Nanobody substitutions against a Gemmatimonadales nucleotidyltransferase

The nanobody covered a patch of helix, loop and strand on a nucleotidyltransferase family protein from Gemmatimonadales. On one side lay a polar, partly acidic helix near the N-terminus, and beside it a largely hydrophobic surface bordered by proline-containing loops. All structures here came from modelling, and effects on binding were predicted by scoring those models rather than measured.

The target, possibly one domain of the protein: MHRDVPILAQDFRDFIASLEAHQVVSILVGGFALGYHGVVRATSDIDFLYDRSPKNVSRLCSALTEFGAPPHVIDPEFMQHADAITMIGQPPLRIDLLASISGVSFSEVRAGALSVEVDGHPLLVIGLAALKTNKAATDRVKDREDLRRLEAVRE

The starting nanobody: DVQLVESGGGLVNPGGSLRLSCAASGRTVSDYSMGWFRQAPGKEREFVVAIGRDGYIYDAVSLEGRFTISRDNAKNTVYLQINSLRPEDTAVYYCASGKRLMYLYSGEPSPNNYWGQGTLVTVSS

The two are predicted to dock like this:
């Protein structure tokens, strides 16, 4: 079986390399994750769900520092809160770091995650079941459309 | 040291075209993001177009695709092709280089961003 892999901008590939170099526990979610499940659409940001334990947040902050993120977005106390959203850059080159997503826990997403490689670096991607649950729990028009398309993909 | 030297500016008629050059030294243009900005008199510097290491190009939607960036790795040079010139395009054009495309075009501070001295483009009215 051959799937089209999403084309990632260089900044996003560099960020994935930085996450791996610093042993950050994170999982690709959102629009770019759709591409790994056969649903292709334009997307302007890349979304990562991260484990918000203090040790992992410390590693994430180190990865952000190496990547060159602005110091004002690097806030380890804030990033440990379940509602934290950290945004770096602007569309179409924006990175979103999410402490949580709707409808699923980090452990649920992690348990079903797929492992892929980007430029030889491992990357976890949200699995199909958790992705459907996440999209079903949101109330945006694009998320309902994404869910309909995901349900057309084989189980 | 990193140096970026723009050239090719001048006086042009409305509807004309112009190609600006940015010769880089101390930095290989294919290893960094490269971009063009402009500043009209009395206005803030604004983003025009940029190209990432992988060739991904981002341009300002308001400029309607009239500005095209290209890169010649053998000459370590980037170009800005400006078509269908309008009097509103009169500005000093700056070449810029940065590690991340996202920080280059957004204007966020970065220690690896370098700027040229600029080249003036004047479009007669």
């Amino acid at each position: 079986m051959h799937r089209d892999v999403p084309i990632l901008a260089q900044d996003f590939r560099d960020f994935i390399a930085s996450l791996e170099a610093h042993q950050v526990v994170s999982i690709l979610v959102g629009g770019f994750a759709l591409g790994y499940h056969g649903v292709v659409r334009a997307t302007s940001d890349i979304d990562f769900l991260y484990d918000r334990s203090p040790k992992n947040v410390s590693r994430l902050c180190s990865a952000l520092t190496e990547f060159g993120a602005p110091p004002h977005v690097i806030d380890p106390e804030f990033m440990q809160h379940a509602d934290a959203i950290t945004m770096i850059g602007q569309p179409p080159l924006r990175i979103d770091l999410l402490a949580s997503i709707s409808g699923v826990s980090f452990s649920e997403v992690r348990a079903g995650a797929l492992s892929v490689e980007v430029d030889g670096h491992p990357l976890l991607v949200i699995g199909l079941a958790a992705l459907k649950t996440n999209k079903a729990a949101t109330d945006r028009v694009k998320d309902r459309e994404d869910l309909r398309r995901l349900e057309a993909v084989r189980e | 040291d990193v140096q970026l030297v723009e050239s090719g500016g001048g006086l042009v008629n409305p509807g004309g075209s112009l190609r600006l050059s940015c010769a880089a030294s101390g930095r290989t243009v294919s290893d960094y993001s490269m971009g063009w900005f402009r500043q009209a008199p009395g206005k803030e510097r604004e983003f025009v177009v940029a190209i990432g290491r992988d060739g991904y190009i981002y341009d300002a939607v308001s400029l309607e695709g009239r500005f095209t960036i290209s890169r010649d790795n053998a000459k370590n040079t980037v170009y800005l092709q400006i078509n269908s010139l309008r009097p509103e395009d009169t500005a000093v054009y700056y070449c810029a280089s940065g590690k991340r495309l996202m920080y280059l075009y957004s204007g966020e501070p970065s220690p690896n961003n370098y700027w040229g001295q600029g080249t003036l483009v004047t479009v007669s009215s």

Numbering is sequential along each chain, without an antibody numbering scheme. Substitutions were always in the nanobody, whose CDR2 loop met the target around Gln10 while CDR3 reached from Asp11 across Phe67 to Leu93. Each candidate was built on and compared with the baseline, the best design up to that point.

The first candidate changed tyrosine 105 to methionine in CDR3. The tyrosine had rested against target Gln90, Pro92 and Leu93 and hydrogen-bonded to the backbone of Gln90 and Pro91. The substitution was predicted to improve binding and entered the baseline. Met105 only grazed Pro92 and Leu93, so its own contacts did not explain the gain. Elsewhere, nanobody Tyr58 reached target Leu93 and Met102 reached target Gly89, perhaps because the loops settled differently.

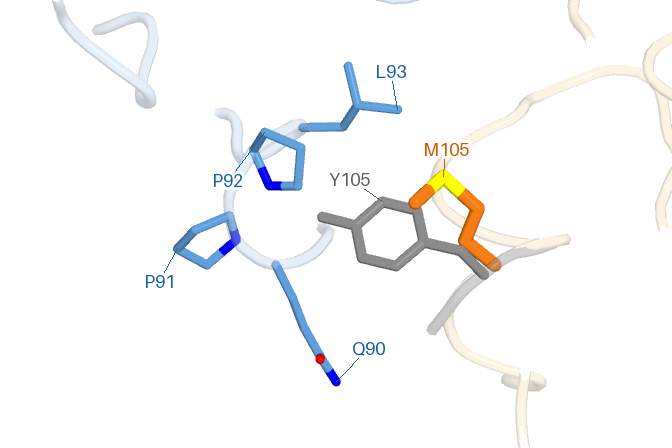
Tyrosine 105 to methionine beside target Gln90 to Leu93, with the old side chain gray, the new one orange and target residues blue. Each close-up shows one of several predicted models, with close polar atoms joined by dashes; the description keeps to bonds found in a majority of the models.

Next came tyrosine 56 to arginine, at a CDR2 position with no steady target contact. The candidate ranked about level with the baseline and was not kept. Arg56 brushed target Ile7, Leu8 and Ala9, probably too lightly to matter.

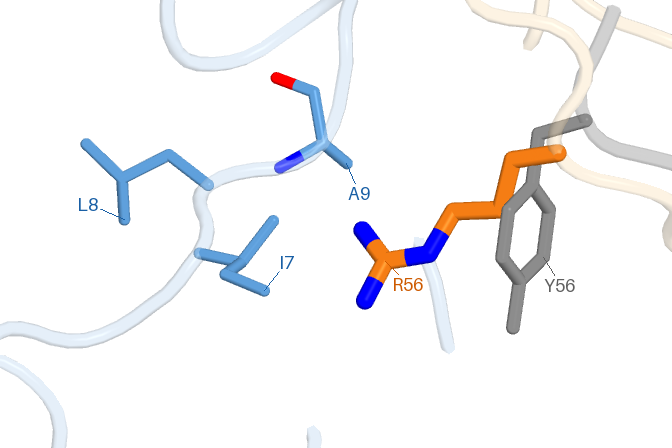
Tyrosine 56 to arginine near target Ile7, Leu8 and Ala9.

Serine 33 to histidine in CDR1 was paired with glycine 52 to tyrosine in CDR2. The serine had hydrogen-bonded to target Gln10, which the glycine just skimmed. This pair was predicted to impair binding severely. The complex could not be modelled with confidence, so no new contacts could be read. Two rings may have crowded the space around Gln10, although neither was tested alone.

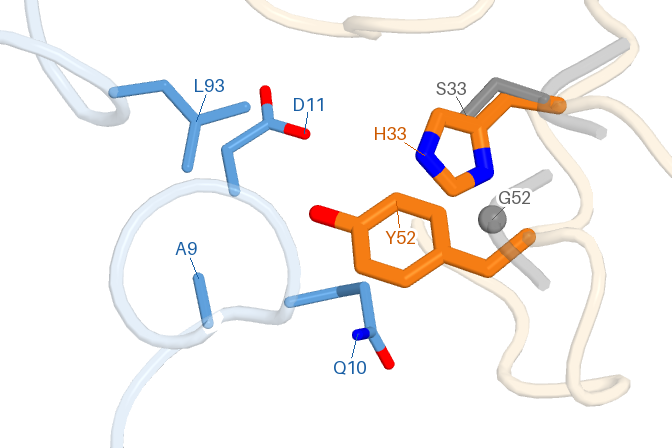
Serine 33 to histidine and glycine 52 to tyrosine near target Ala9, Gln10, Asp11 and Leu93.

In CDR3, arginine 100 to methionine replaced a residue that lay against target Asp14 and Phe67, forming a salt bridge with the former and a hydrogen bond to the backbone of the latter. The candidate was inferior by the score. Met100 touched Asp11, Asp14 and Phe67 but made neither polar bond, suggesting that a long side chain needed a charged tip to suit this acidic spot.

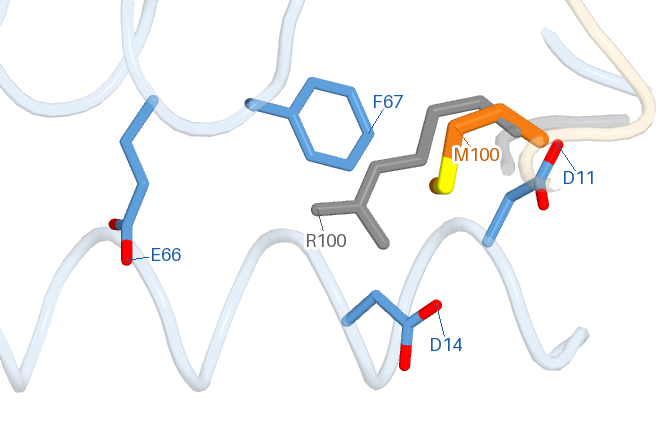
Arginine 100 to methionine among target Asp11, Asp14, Glu66 and Phe67.

Tyrosine 103 to phenylalanine removed the hydroxyl from a CDR3 ring that lay along target Phe67, Gly68, Ala69 and Pro70. Expected to be a stronger binder, this candidate became the baseline. Phe103 kept those contacts and also met Ile88. A plain ring probably suited this hydrophobic surface better, since a hydroxyl is costly to take out of water unless it finds a partner.

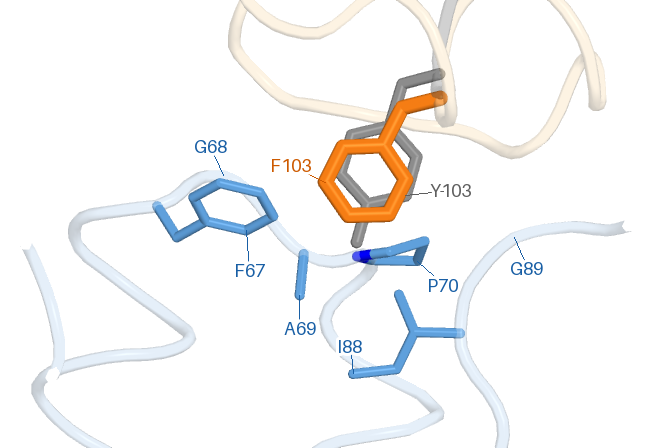
Tyrosine 103 to phenylalanine beside target Phe67 to Pro70, Ile88 and Gly89.

Another candidate combined tyrosine 56 to arginine with leucine 101 to alanine in CDR3. Tyr56 had no lasting contact, while Leu101 touched target Leu93 and hydrogen-bonded through its backbone to target Asp11. The combination ranked higher, and both substitutions were carried forward. Arg56 now bonded to the backbone of target Ile7 and lay against Ala9; Ala101 kept the Asp11 bond but lost Leu93. The smaller residue may have let CDR2 sit closer. However, arginine alone had made no difference on an earlier baseline and alanine was not tried alone, so the credit could not be divided.

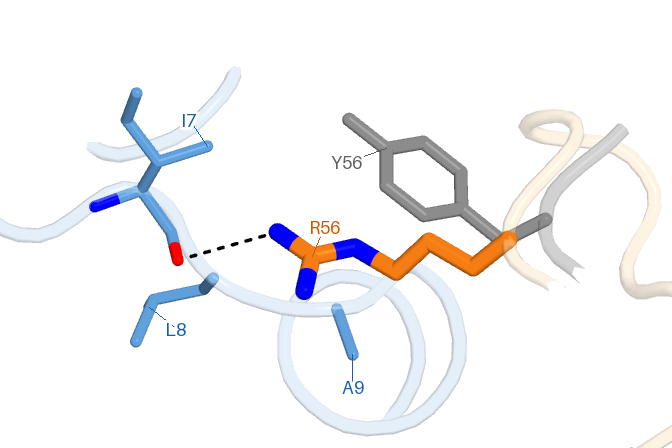
Tyrosine 56 to arginine beside target Ile7, Leu8 and Ala9.

Arginine 56 to tryptophan then altered the residue that bonded to the backbone of target Ile7 and touched Ala9. The substitution was predicted to be damaging. Trp56 contacted both residues but made no hydrogen bond. A bulky, rigid ring may have fitted this loop less well than a flexible hydrogen-bond donor.

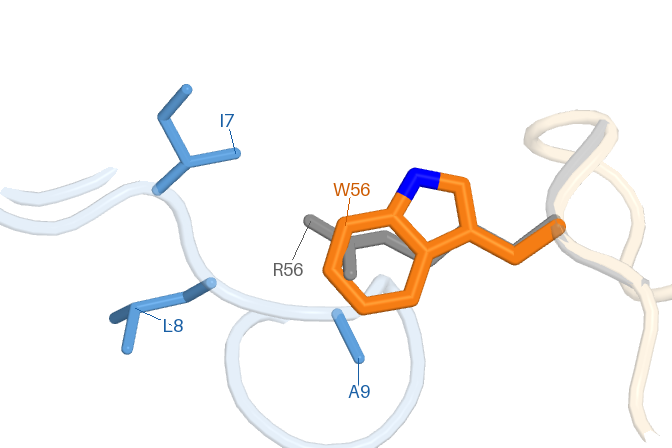
Arginine 56 to tryptophan next to target Ile7, Leu8 and Ala9.

Asparagine 113 to methionine involved a CDR3 residue with no regular target partner. The score was essentially unchanged, and the baseline stood. Met113 also stayed clear of the target, which probably explained the indifference.

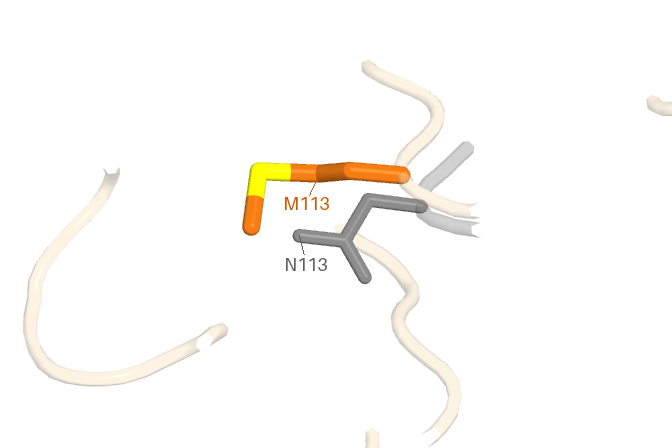
Asparagine 113 to methionine, with no target residue close enough to show.

Isoleucine 57 to threonine in CDR2 came together with methionine 105 to tyrosine. Ile57 had no steady contact, and Met105 only skimmed target Gln90, Pro92 and Leu93. The pair ranked about the same as the baseline and was not adopted. Thr57 stayed off the target, while Tyr105 lay against Gln90, Pro91 and Pro92 and bonded to the Pro91 backbone. Again, more contact with this loop brought no predicted advantage.

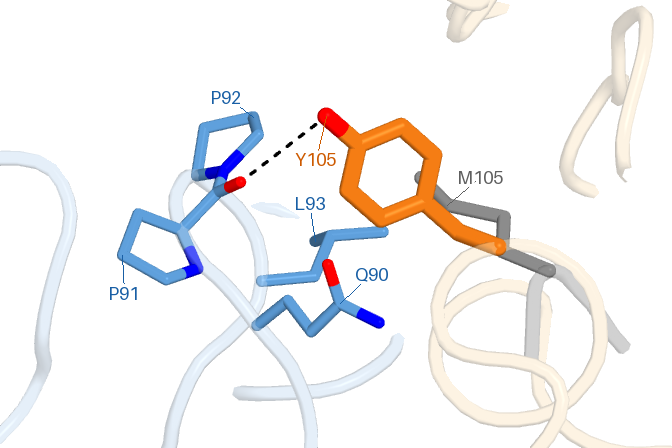
Methionine 105 to tyrosine beside target Gln90, Pro91, Pro92 and Leu93.

Glycine 52 to alanine added a methyl group at a CDR2 position that by then had no steady target contact. It was predicted to be tolerated, without benefit, and was left out. Ala52 found no partner either. There seemed to be room for a methyl, which said little about room for the earlier tyrosine.

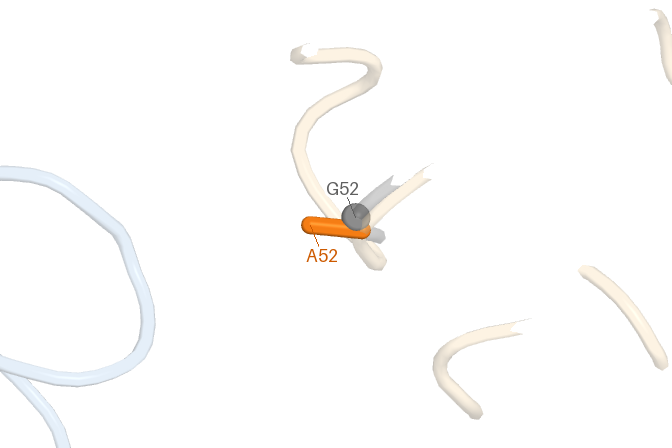
Glycine 52 to alanine, with no target residue near enough to draw.

Isoleucine 57 to threonine was also tried alone, again replacing a residue that did not engage the target. The ranking hardly moved, and the baseline remained. Thr57 made no lasting contact. This implied that restoring Tyr105 had also been roughly neutral, so methionine's early advantage may have depended on the rest of the sequence.

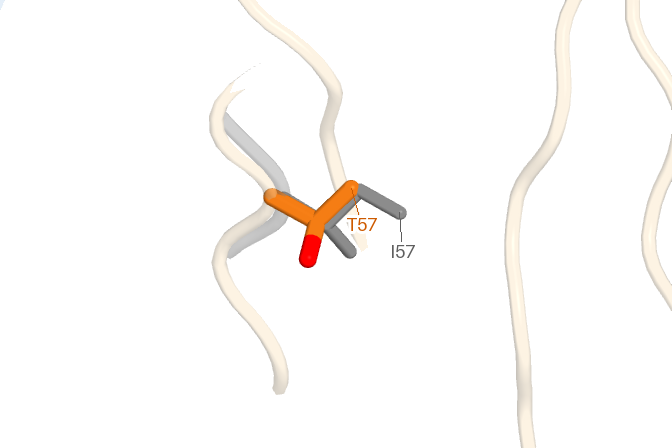
Isoleucine 57 to threonine, with no target residue in drawing range.

Within CDR2, aspartate 54 to arginine accompanied arginine 56 to tyrosine. Asp54 had lain against target Gln10 and bonded to its backbone, while Arg56 engaged target Ile7 and Ala9. The candidate was expected to be a much weaker binder. Arg54 still touched and hydrogen-bonded to Gln10, but the bond to its backbone was gone, and Tyr56 made no steady contact. Losing both backbone bonds, or reversing the charge at 54, could have been responsible.

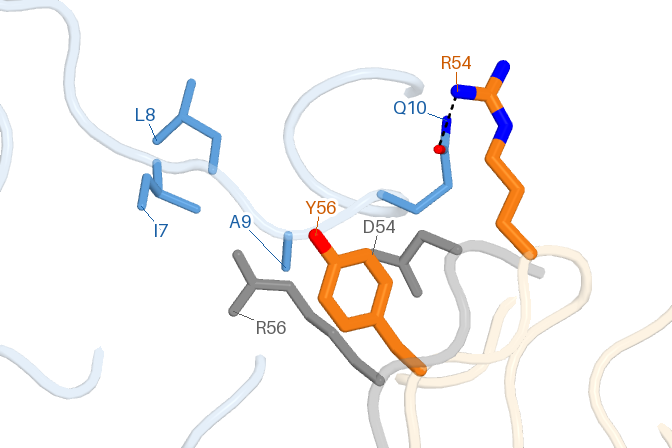
Aspartate 54 to arginine and arginine 56 to tyrosine along target Ile7 to Gln10.

Aspartate 54 to valine was combined with phenylalanine 103 to methionine. The aspartate had bonded to the backbone of target Gln10, and the ring had spanned target Phe67 to Pro70 and Ile88. By the score, this candidate was far inferior. Val54 touched Gln10 without a hydrogen bond, and Met103 retained only Pro70 and Ile88. Either loss might have mattered, and new bonds from nanobody Glu108 and Ser110 to target His72 and Gly68 evidently did not compensate.

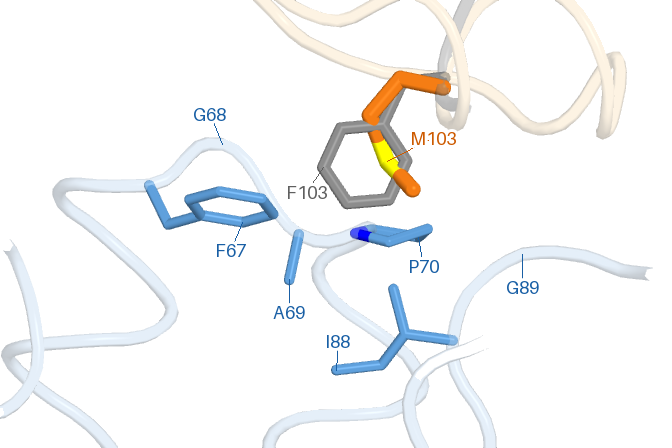
Phenylalanine 103 to methionine near target Phe67 to Pro70, Ile88 and Gly89.

Phenylalanine 103 to leucine replaced, on its own, the ring covering target Phe67 to Pro70 and Ile88. It ranked lower. Leu103 touched only Gly68, suggesting that hydrophobicity was not enough and that this surface favored a broad, flat side chain.

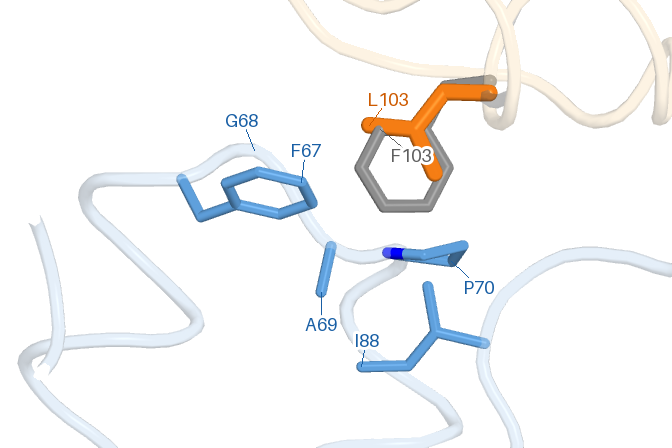
Phenylalanine 103 to leucine beside target Phe67 to Pro70 and Ile88.

Arginine 53 to tyrosine in CDR2 was joined by phenylalanine 103 to tyrosine. Arg53 had rested on target Gln10 and formed a salt bridge with Asp14, while Phe103 covered its hydrophobic patch. Binding was predicted to be greatly impaired. Tyr53 still met Gln10 but offered Asp14 only a hydrogen bond, and Tyr103 kept the ring's contacts. The lost charge pairing may have added to the cost of a hydroxyl already disfavored at 103.

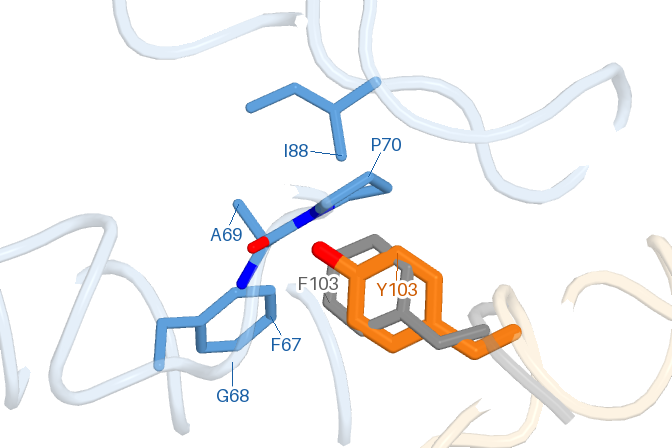
Phenylalanine 103 to tyrosine against target Phe67 to Pro70 and Ile88.

Arginine 53 to asparagine came with methionine 102 to valine in CDR3. Arg53 had engaged target Gln10 and Asp14; Met102 had nestled among target Asp11, Phe12, Phe67, Leu93 and Ile95, its backbone bonded to Asp11. The pair was predicted to be damaging. Asn53 only brushed Gln10 and formed no salt bridge. Val102 kept the backbone bond and gained Ile88 but lost Phe12 and Ile95. Both replacements were shorter, and either loss of reach could explain the decline.

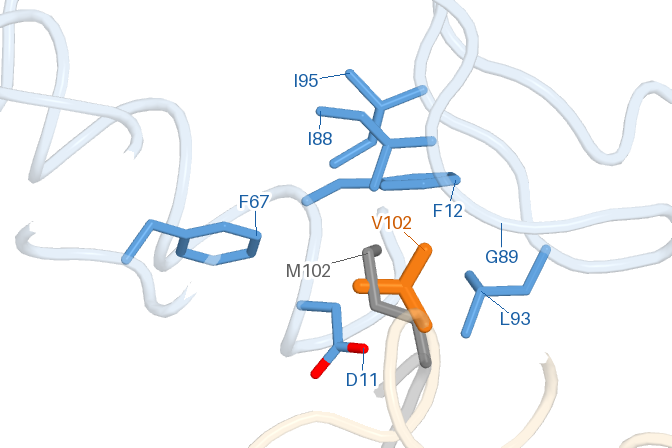
Methionine 102 to valine among target Asp11, Phe12, Phe67, Ile88, Gly89, Leu93 and Ile95.

The best design overall carried tyrosine 56 to arginine, leucine 101 to alanine, tyrosine 103 to phenylalanine and tyrosine 105 to methionine. It ranked far higher than the starting nanobody, and its interface was modelled with confidence.

The final nanobody: DVQLVESGGGLVNPGGSLRLSCAASGRTVSDYSMGWFRQAPGKEREFVVAIGRDGRIYDAVSLEGRFTISRDNAKNTVYLQINSLRPEDTAVYYCASGKRAMFLMSGEPSPNNYWGQGTLVTVSS

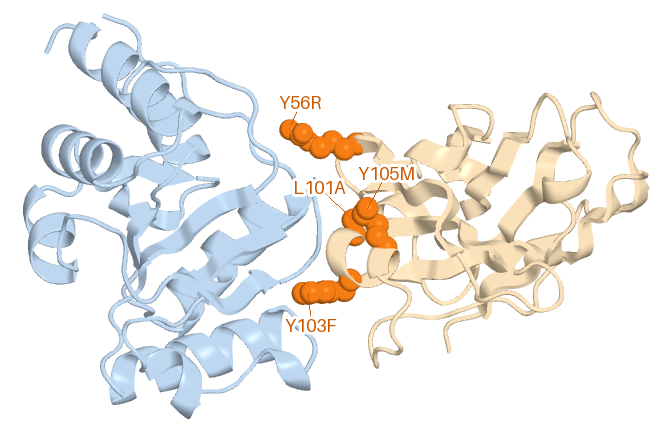
The final complex, with the target pale blue, the nanobody pale orange and side chains that differ from the start as orange spheres.

The predictions favored a binder that met the target's acidic helix with positive charge and its hydrophobic surface with well-fitting nonpolar groups. Nanobody Arg53 and Arg100 paired with target Asp14, while the backbone at 101 and 102 bonded to target Asp11. Phenylalanine was preferred at 103, over target Phe67 to Pro70 and Ile88, and the long Met102 reached target Phe12 and Ile95. In CDR2, Asp54 and Arg56 held the target backbone at Gln10 and Ile7, and Tyr58, never varied, covered target Pro92 and Leu93. The evidence for 53, 54, 101 and 102 came only from paired substitutions.

The models favored keeping 33 and 52 small, at least as a pair, and accepted alanine at 101. They offered little reward for the changes at 57 and 113 or for extra contact from 105. They argued against removing the charges that met Asp14, giving up Asp54, placing tryptophan at 56, and putting either a hydroxyl or a nonaromatic side chain at 103.